Reworking a minibinder against pea IAA4

The target is the PB1 domain of auxin-induced protein IAA4 from Pisum sativum.

Target sequence: GIFVKVSMDGAPYLRKIDLRVYGGYSELLKALETMFKLTIGEYSEREGYKGSEYAPTYEDKDGDWMLVGDVPWDMFVTSCKRLRIMKG

Starting binder sequence: GLERDEELLEEAREIAEKAKKAFLEEKKAILKDKKLSKKEIKQALERAMRAHFKILAKAYDKLMEQLEDEEIKRKVFDVFADLFDFIKEEAKKN

Modelled complex:
């Protein structure tokens, strides 16, 4: 499977999710909103998640932190090591 | 067929080479602007990176929609993954 740990800034717990369950970013973001009981705004190529209380980020295979939405979904799925929902 | 898919793979390679050159030119222009602080340069490079990613993601999706052969799909994936990695690395280095 493609299991990754998910943290949220300010939350004392982690979740583990299987990225294969989701068909794309929209489904992933909705799942994160439900799982952590928060609202995540839409990704903007120009501004990222500006204006949102929380911004979903991920650490890629090279140790670089990226915004969820920066790359095509299939590349995200193959490179994501962990997710961090950052307060903004 | 396979012949068409190989032409699409060559198109992917050409897109990647042109995109690398285009990003390097944009990076050069950003670094040349002596009015920008180090923080402003970093922000400009990240903004440029995301703008290129948007265009390249659409090109990738269009190519993948047309491809039939799984081995060639894998090769196009690798070309674009290397391209995204190249642009990310250039945007994030000082």
């Amino acid at each position: 499977g493609i299991f990754v740990k998910v943290s949220m800034d300010g939350a004392p717990y982690l979740r583990k999710i299987d990225l294969r369950v989701y068909g794309g970013y929209s489904e992933l973001l909705k799942a994160l909103e439900t799982m952590f009981k928060l609202t995540i705004g839409e990704y903007s190529e120009r501004e990222g998640y500006k204006g949102s209380e929380y911004a979903p980020t991920y650490e890629d295979k090279d140790g670089d932190w990226m915004l969820v939405g920066d790359v095509p979904w299939d590349m995200f799925v193959t490179s994501c090591k962990r997710l961090r929902i950052m307060k903004g | 067929g396979l012949e068409r898919d190989e032409e699409l793979l060559e198109e992917a390679r050409e897109i990647a080479e042109k995109a690398k050159k285009a990003f390097l030119e944009e990076k050069k222009a950003i670094l040349k602007d002596k009015k920008l602080s180090k923080k402003e340069i970093k922000q400009a490079l990240e903004r440029a990176m995301r703008a290129h990613f948007k265009i390249l993601a659409k090109a990738y999706d269009k190519l993948m929609e047309q491809l039939e052969d799984e081995e060639i799909k894998r090769k196009v994936f690798d070309v674009f993954a290397d391209l995204f990695d190249f642009i990310k690395e250039e945007a994030k280095k000082n």

Every structure and outcome here is a computed prediction, with nothing measured at the bench.

The first variant is R50V/F77K. On the binder's second helix, R50 rests against target L67 and forms a salt bridge with D70. On its third helix, F77 lies against target D74, M75 and T78. The predicted effect is far weaker binding. No reliable bound arrangement emerges. Losing a charge pair or putting lysine beside a greasy methionine could each be responsible. The starting sequence remains the working design.

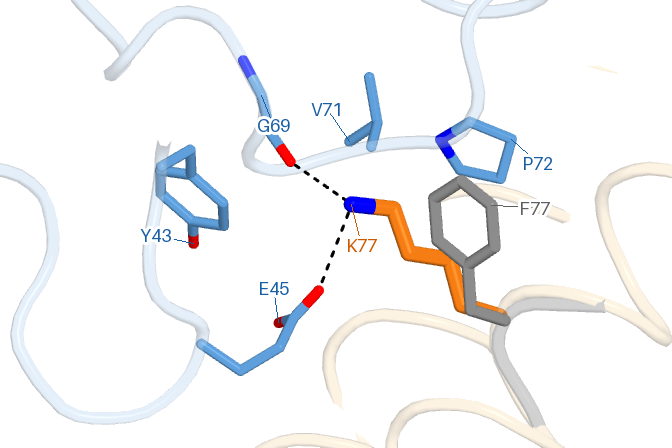
F77K, with the old binder overlaid on the new pose, showing the old side chain in gray, the new in orange, and target Y43, E45, G69, V71 and P72 in blue. In every panel, a dashed line is a polar contact in that particular model; the text goes by what most predictions agree on, which may be fewer bonds.

K54H/I55P changes two neighbors on helix 2, where K54 touches target E45 and I55 has no lasting target contact. This variant is predicted to outperform the working design, and takes its place. H54 still touches target E45 and P55 gains no partner, so the contacts do not explain the improvement.

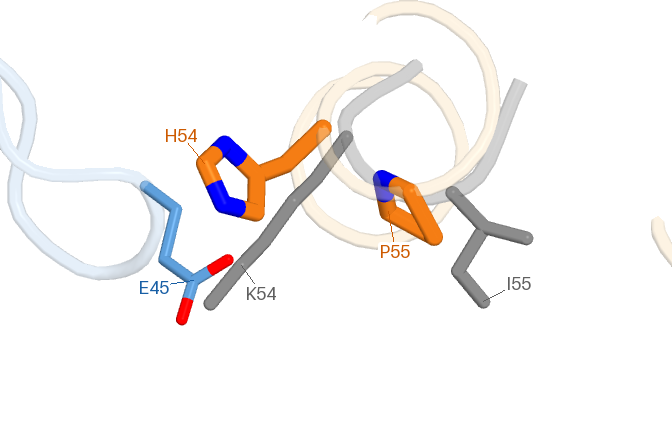
K54H/I55P beside target E45.

F53Y/Y60L alters two aromatic residues on helix 2. F53 now leans on target D70, while Y60 covers target P72, D74 and M75 and hydrogen bonds to D74. The pair slightly disfavors predicted binding and is dropped. Y53 meets target V71, and L60 only grazes P72 and M75. Binder M49 and H54 gain contacts, while A57, F77 and A81 lose some. Leucine's shorter reach and missing hydroxyl may contribute to the cost.

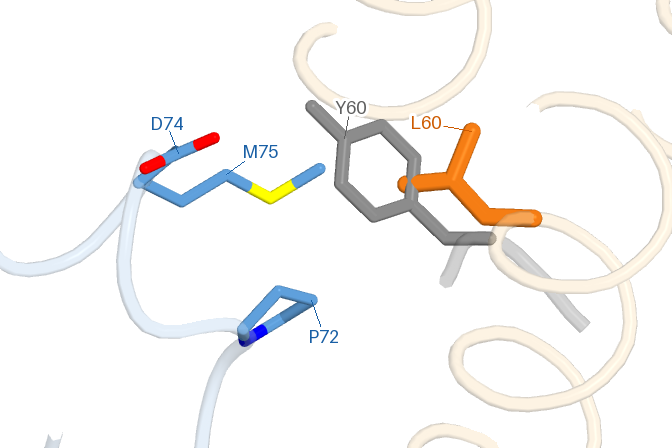
Y60L beside target P72, D74 and M75.

Next comes A57D/K88N. A57 on helix 2 touches target P72, and K88 on helix 3 forms salt bridges with target D60, D62 and D64 while resting on M66. Predicted binding is about the same, and the working design stays. However, the binder docks differently: D57 pairs with target K5 and K16, and N88 meets target Y13, R15 and the backbone of L14. The tie therefore says little about whether the original interface can spare K88.

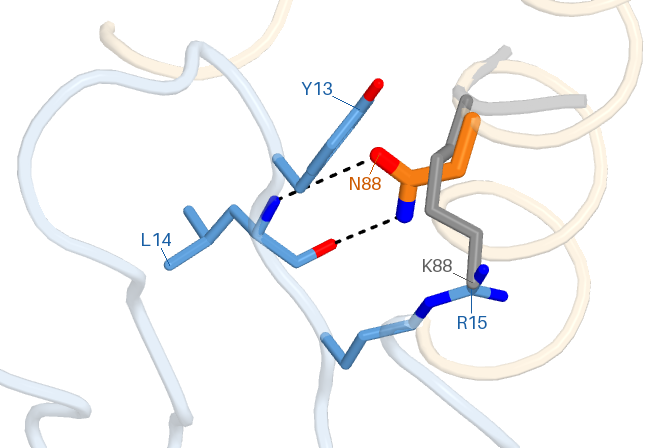
K88N near target Y13, L14 and R15, with the old binder overlaid on the new pose.

V79I/K92E sits on helix 3, where V79 has no regular partner and K92 touches target D64. With these replacements, the binder's predicted hold loosens sharply, and neither is kept. Neither new residue engages the target steadily, and binder D85 and K88 lose salt bridges to target K61 and D60, respectively. Repulsion between E92 and the target's aspartates is a plausible cause, though V79I may contribute.

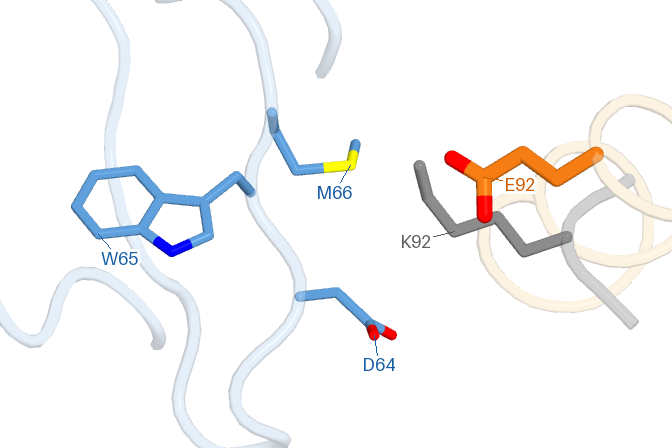
K92E near target D64, W65 and M66.

In R50K/F80M, the outgoing arginine contacts target L67 and D70, and F80 on helix 3 just brushes target M75. Binding is expected to be neither stronger nor weaker, so the pair is left behind. K50 keeps the salt bridge to target D70 without touching L67, M80 stays marginal, and binder K58 pairs with target E45. Either positive side chain seems to serve at position 50.

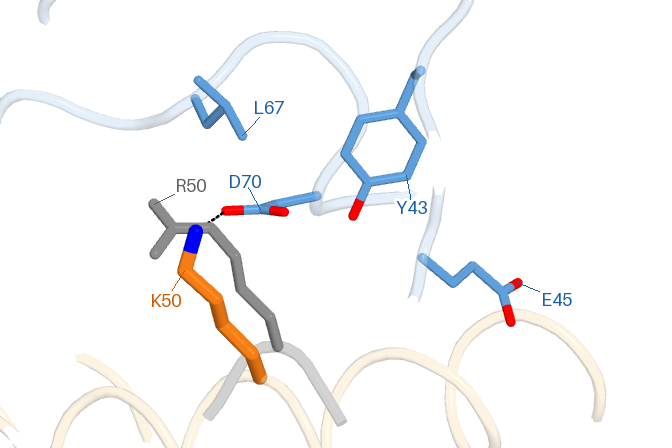
R50K among target Y43, E45, L67 and D70.

Y60V/A81Y replaces the tyrosine covering target P72, D74 and M75, along with a helix 3 alanine that touches the same methionine. This variant is predicted to underperform the working design by a wide margin and is discarded. Its placement on the target is uncertain. Valine may leave a gap, tyrosine may crowd the space alanine occupied, or both.

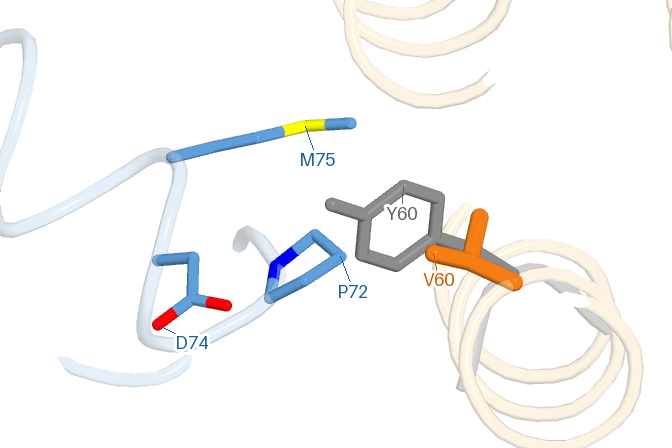
Y60V with target P72, D74 and M75.

H54K/D85E restores the original lysine next to target E45 and lengthens D85, a helix 3 residue that pairs with target K61 but lies near the like-charged D62. The influence on predicted binding is neutral, and the working design stands. K54 touches target E45, while E85 loses the salt bridge and stays near target D62. Histidine thus looks dispensable at 54, hinting that P55 mattered in the earlier gain, although no variant tests it alone.

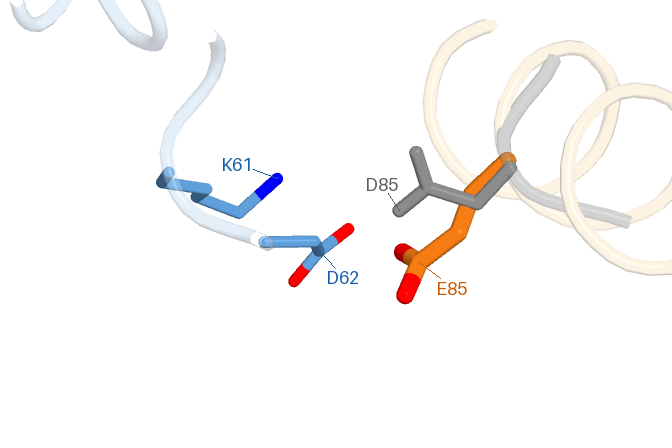
D85E beside target K61 and D62.

A51H/F53D changes helix 2, where A51 skims target E45 and F53 leans on target D70. The prediction is weakened binding, so both are set aside. H51 remains peripheral, D53 hardly reaches target D70, and binder R50 loses its contacts with target L67 and D70. Placing one aspartate near another probably unsettles this patch.

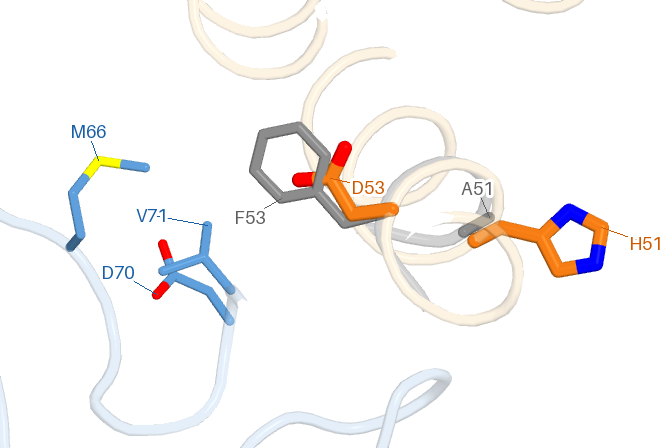
A51H/F53D with target M66, D70 and V71.

D85H/N94Q replaces the aspartate near target K61 and D62, plus the binder's last residue, which has no stable contact. The predicted hold tightens slightly, and this becomes the working design. H85 hydrogen bonds to target D62, binder K92 gains a salt bridge to target D64, and Q94 stays free. Removing a negative charge near this acidic patch might help, but the gain is small and belongs to the pair.

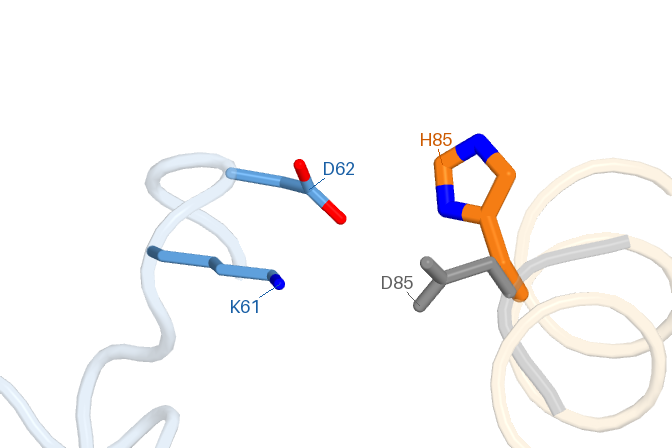
D85H beside target K61 and D62.

E26D/E65A changes residues on helices 1 and 2 that make no sustained target contact. The expected effect is essentially no change in binding, and the pair is not adopted. Both positions remain unengaged, which probably explains the tie, although binder K92 sits less snugly against target D64.

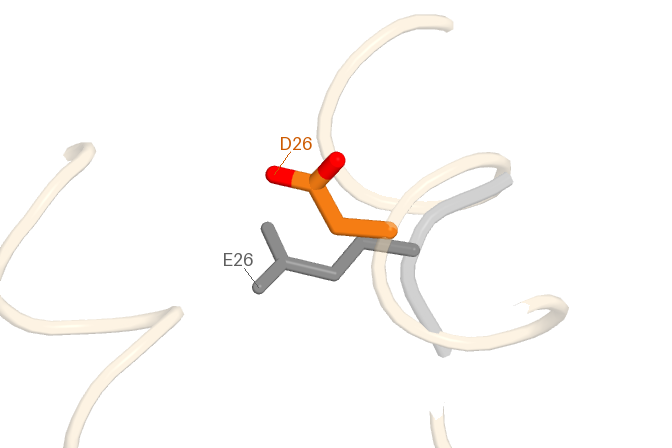
E26D, with no target residue close enough to draw.

R50F/Y60R replaces both the arginine paired with target D70 and the tyrosine over target P72, D74 and M75. This variant falls far short of the working design in predicted binding and is dropped. With no dependable docking, its contacts cannot be read. Phenylalanine cannot form the salt bridge, and arginine may suit the target's proline and methionine poorly.

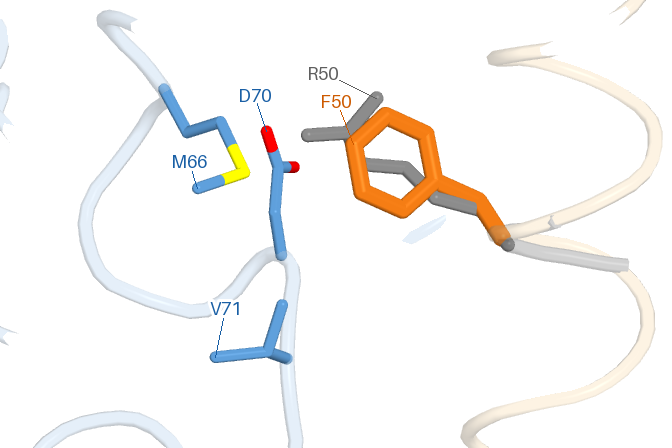
R50F near target M66, D70 and V71, with the old binder overlaid on the new pose.

L2E/H85E involves a helix 1 leucine with no steady partner and the histidine bonded to target D62. The pair has a neutral influence on predicted binding and is not carried forward. E2 stays unengaged, while E85 forms a salt bridge with target K61 that may offset repulsion from D62. An acid is apparently tolerable at 85, so charge removal alone is a doubtful explanation for the gain from D85H/N94Q.

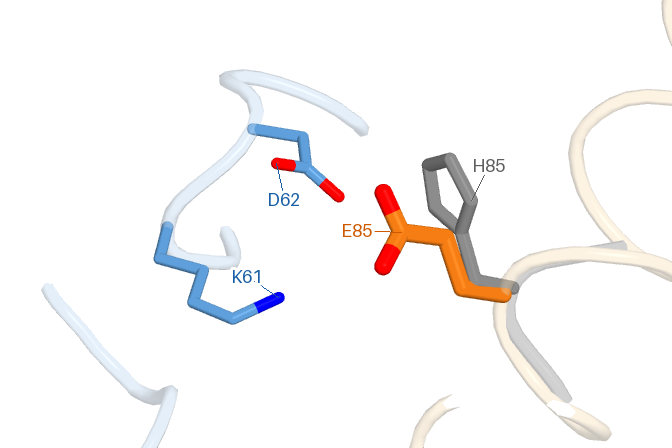
H85E beside target K61 and D62.

A57V/D82E enlarges the alanine against target P72 and a helix 3 aspartate with no consistent contact. Predicted binding improves slightly, making this the working design. V57 reaches both V71 and P72 on the target, while E82 finds no partner. Fuller hydrophobic packing is the likely reason, though valine is not tested alone.

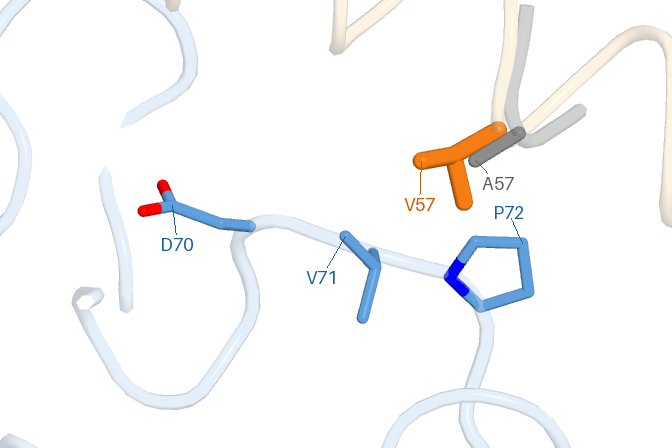
A57V beside target D70, V71 and P72.

I41K/L83A replaces hydrophobic residues on helices 2 and 3, neither in lasting contact with the target. The predicted hold is about unchanged, and the working design stays. The new residues also sit outside the interface, probably limiting their effect. Elsewhere, binder F53 meets target M66 and binder K92 eases away from target D64.

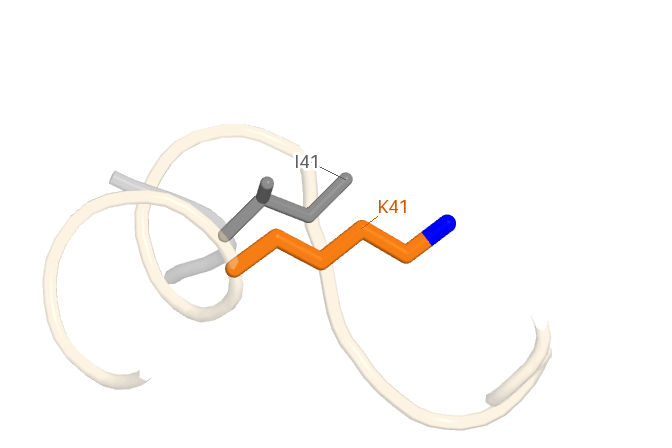
I41K, with no target residue close enough to draw.

The best design overall carries K54H/I55P/A57V/D82E/D85H/N94Q. It is predicted to bind far better than the starting binder, with a confidently modelled interface.

Final binder sequence: GLERDEELLEEAREIAEKAKKAFLEEKKAILKDKKLSKKEIKQALERAMRAHFHPLVKAYDKLMEQLEDEEIKRKVFDVFAELFHFIKEEAKKQ

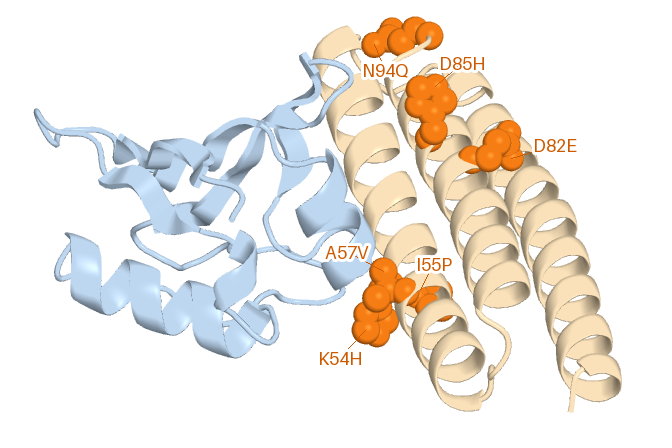
The final complex, with the target in pale blue, the binder in pale orange, and side chains that differ from the start as orange spheres.

The predictions favor a binder that covers target V71, P72 and M75 with hydrophobic side chains: valine at 57, aromatic rings at 60, 77 and 84, and a small alanine at 81. Tyrosine at 60 adds a hydrogen bond to target D74. F84 is never varied, so its role rests on modelled contacts alone.

Around that core, the predictions favor partners for the target's acids: arginine or lysine at binder position 50 for target D70, and lysines at 88 and 92 for the target's D60, D62 and D64 cluster. Binder positions 54 and 85 are more forgiving. The choices to avoid appear to be acids at 53 or 92, a hydrophobic residue at 50, loss of the rings at 60 or 77, and bulk at 81, bearing in mind that each was tried alongside a second replacement.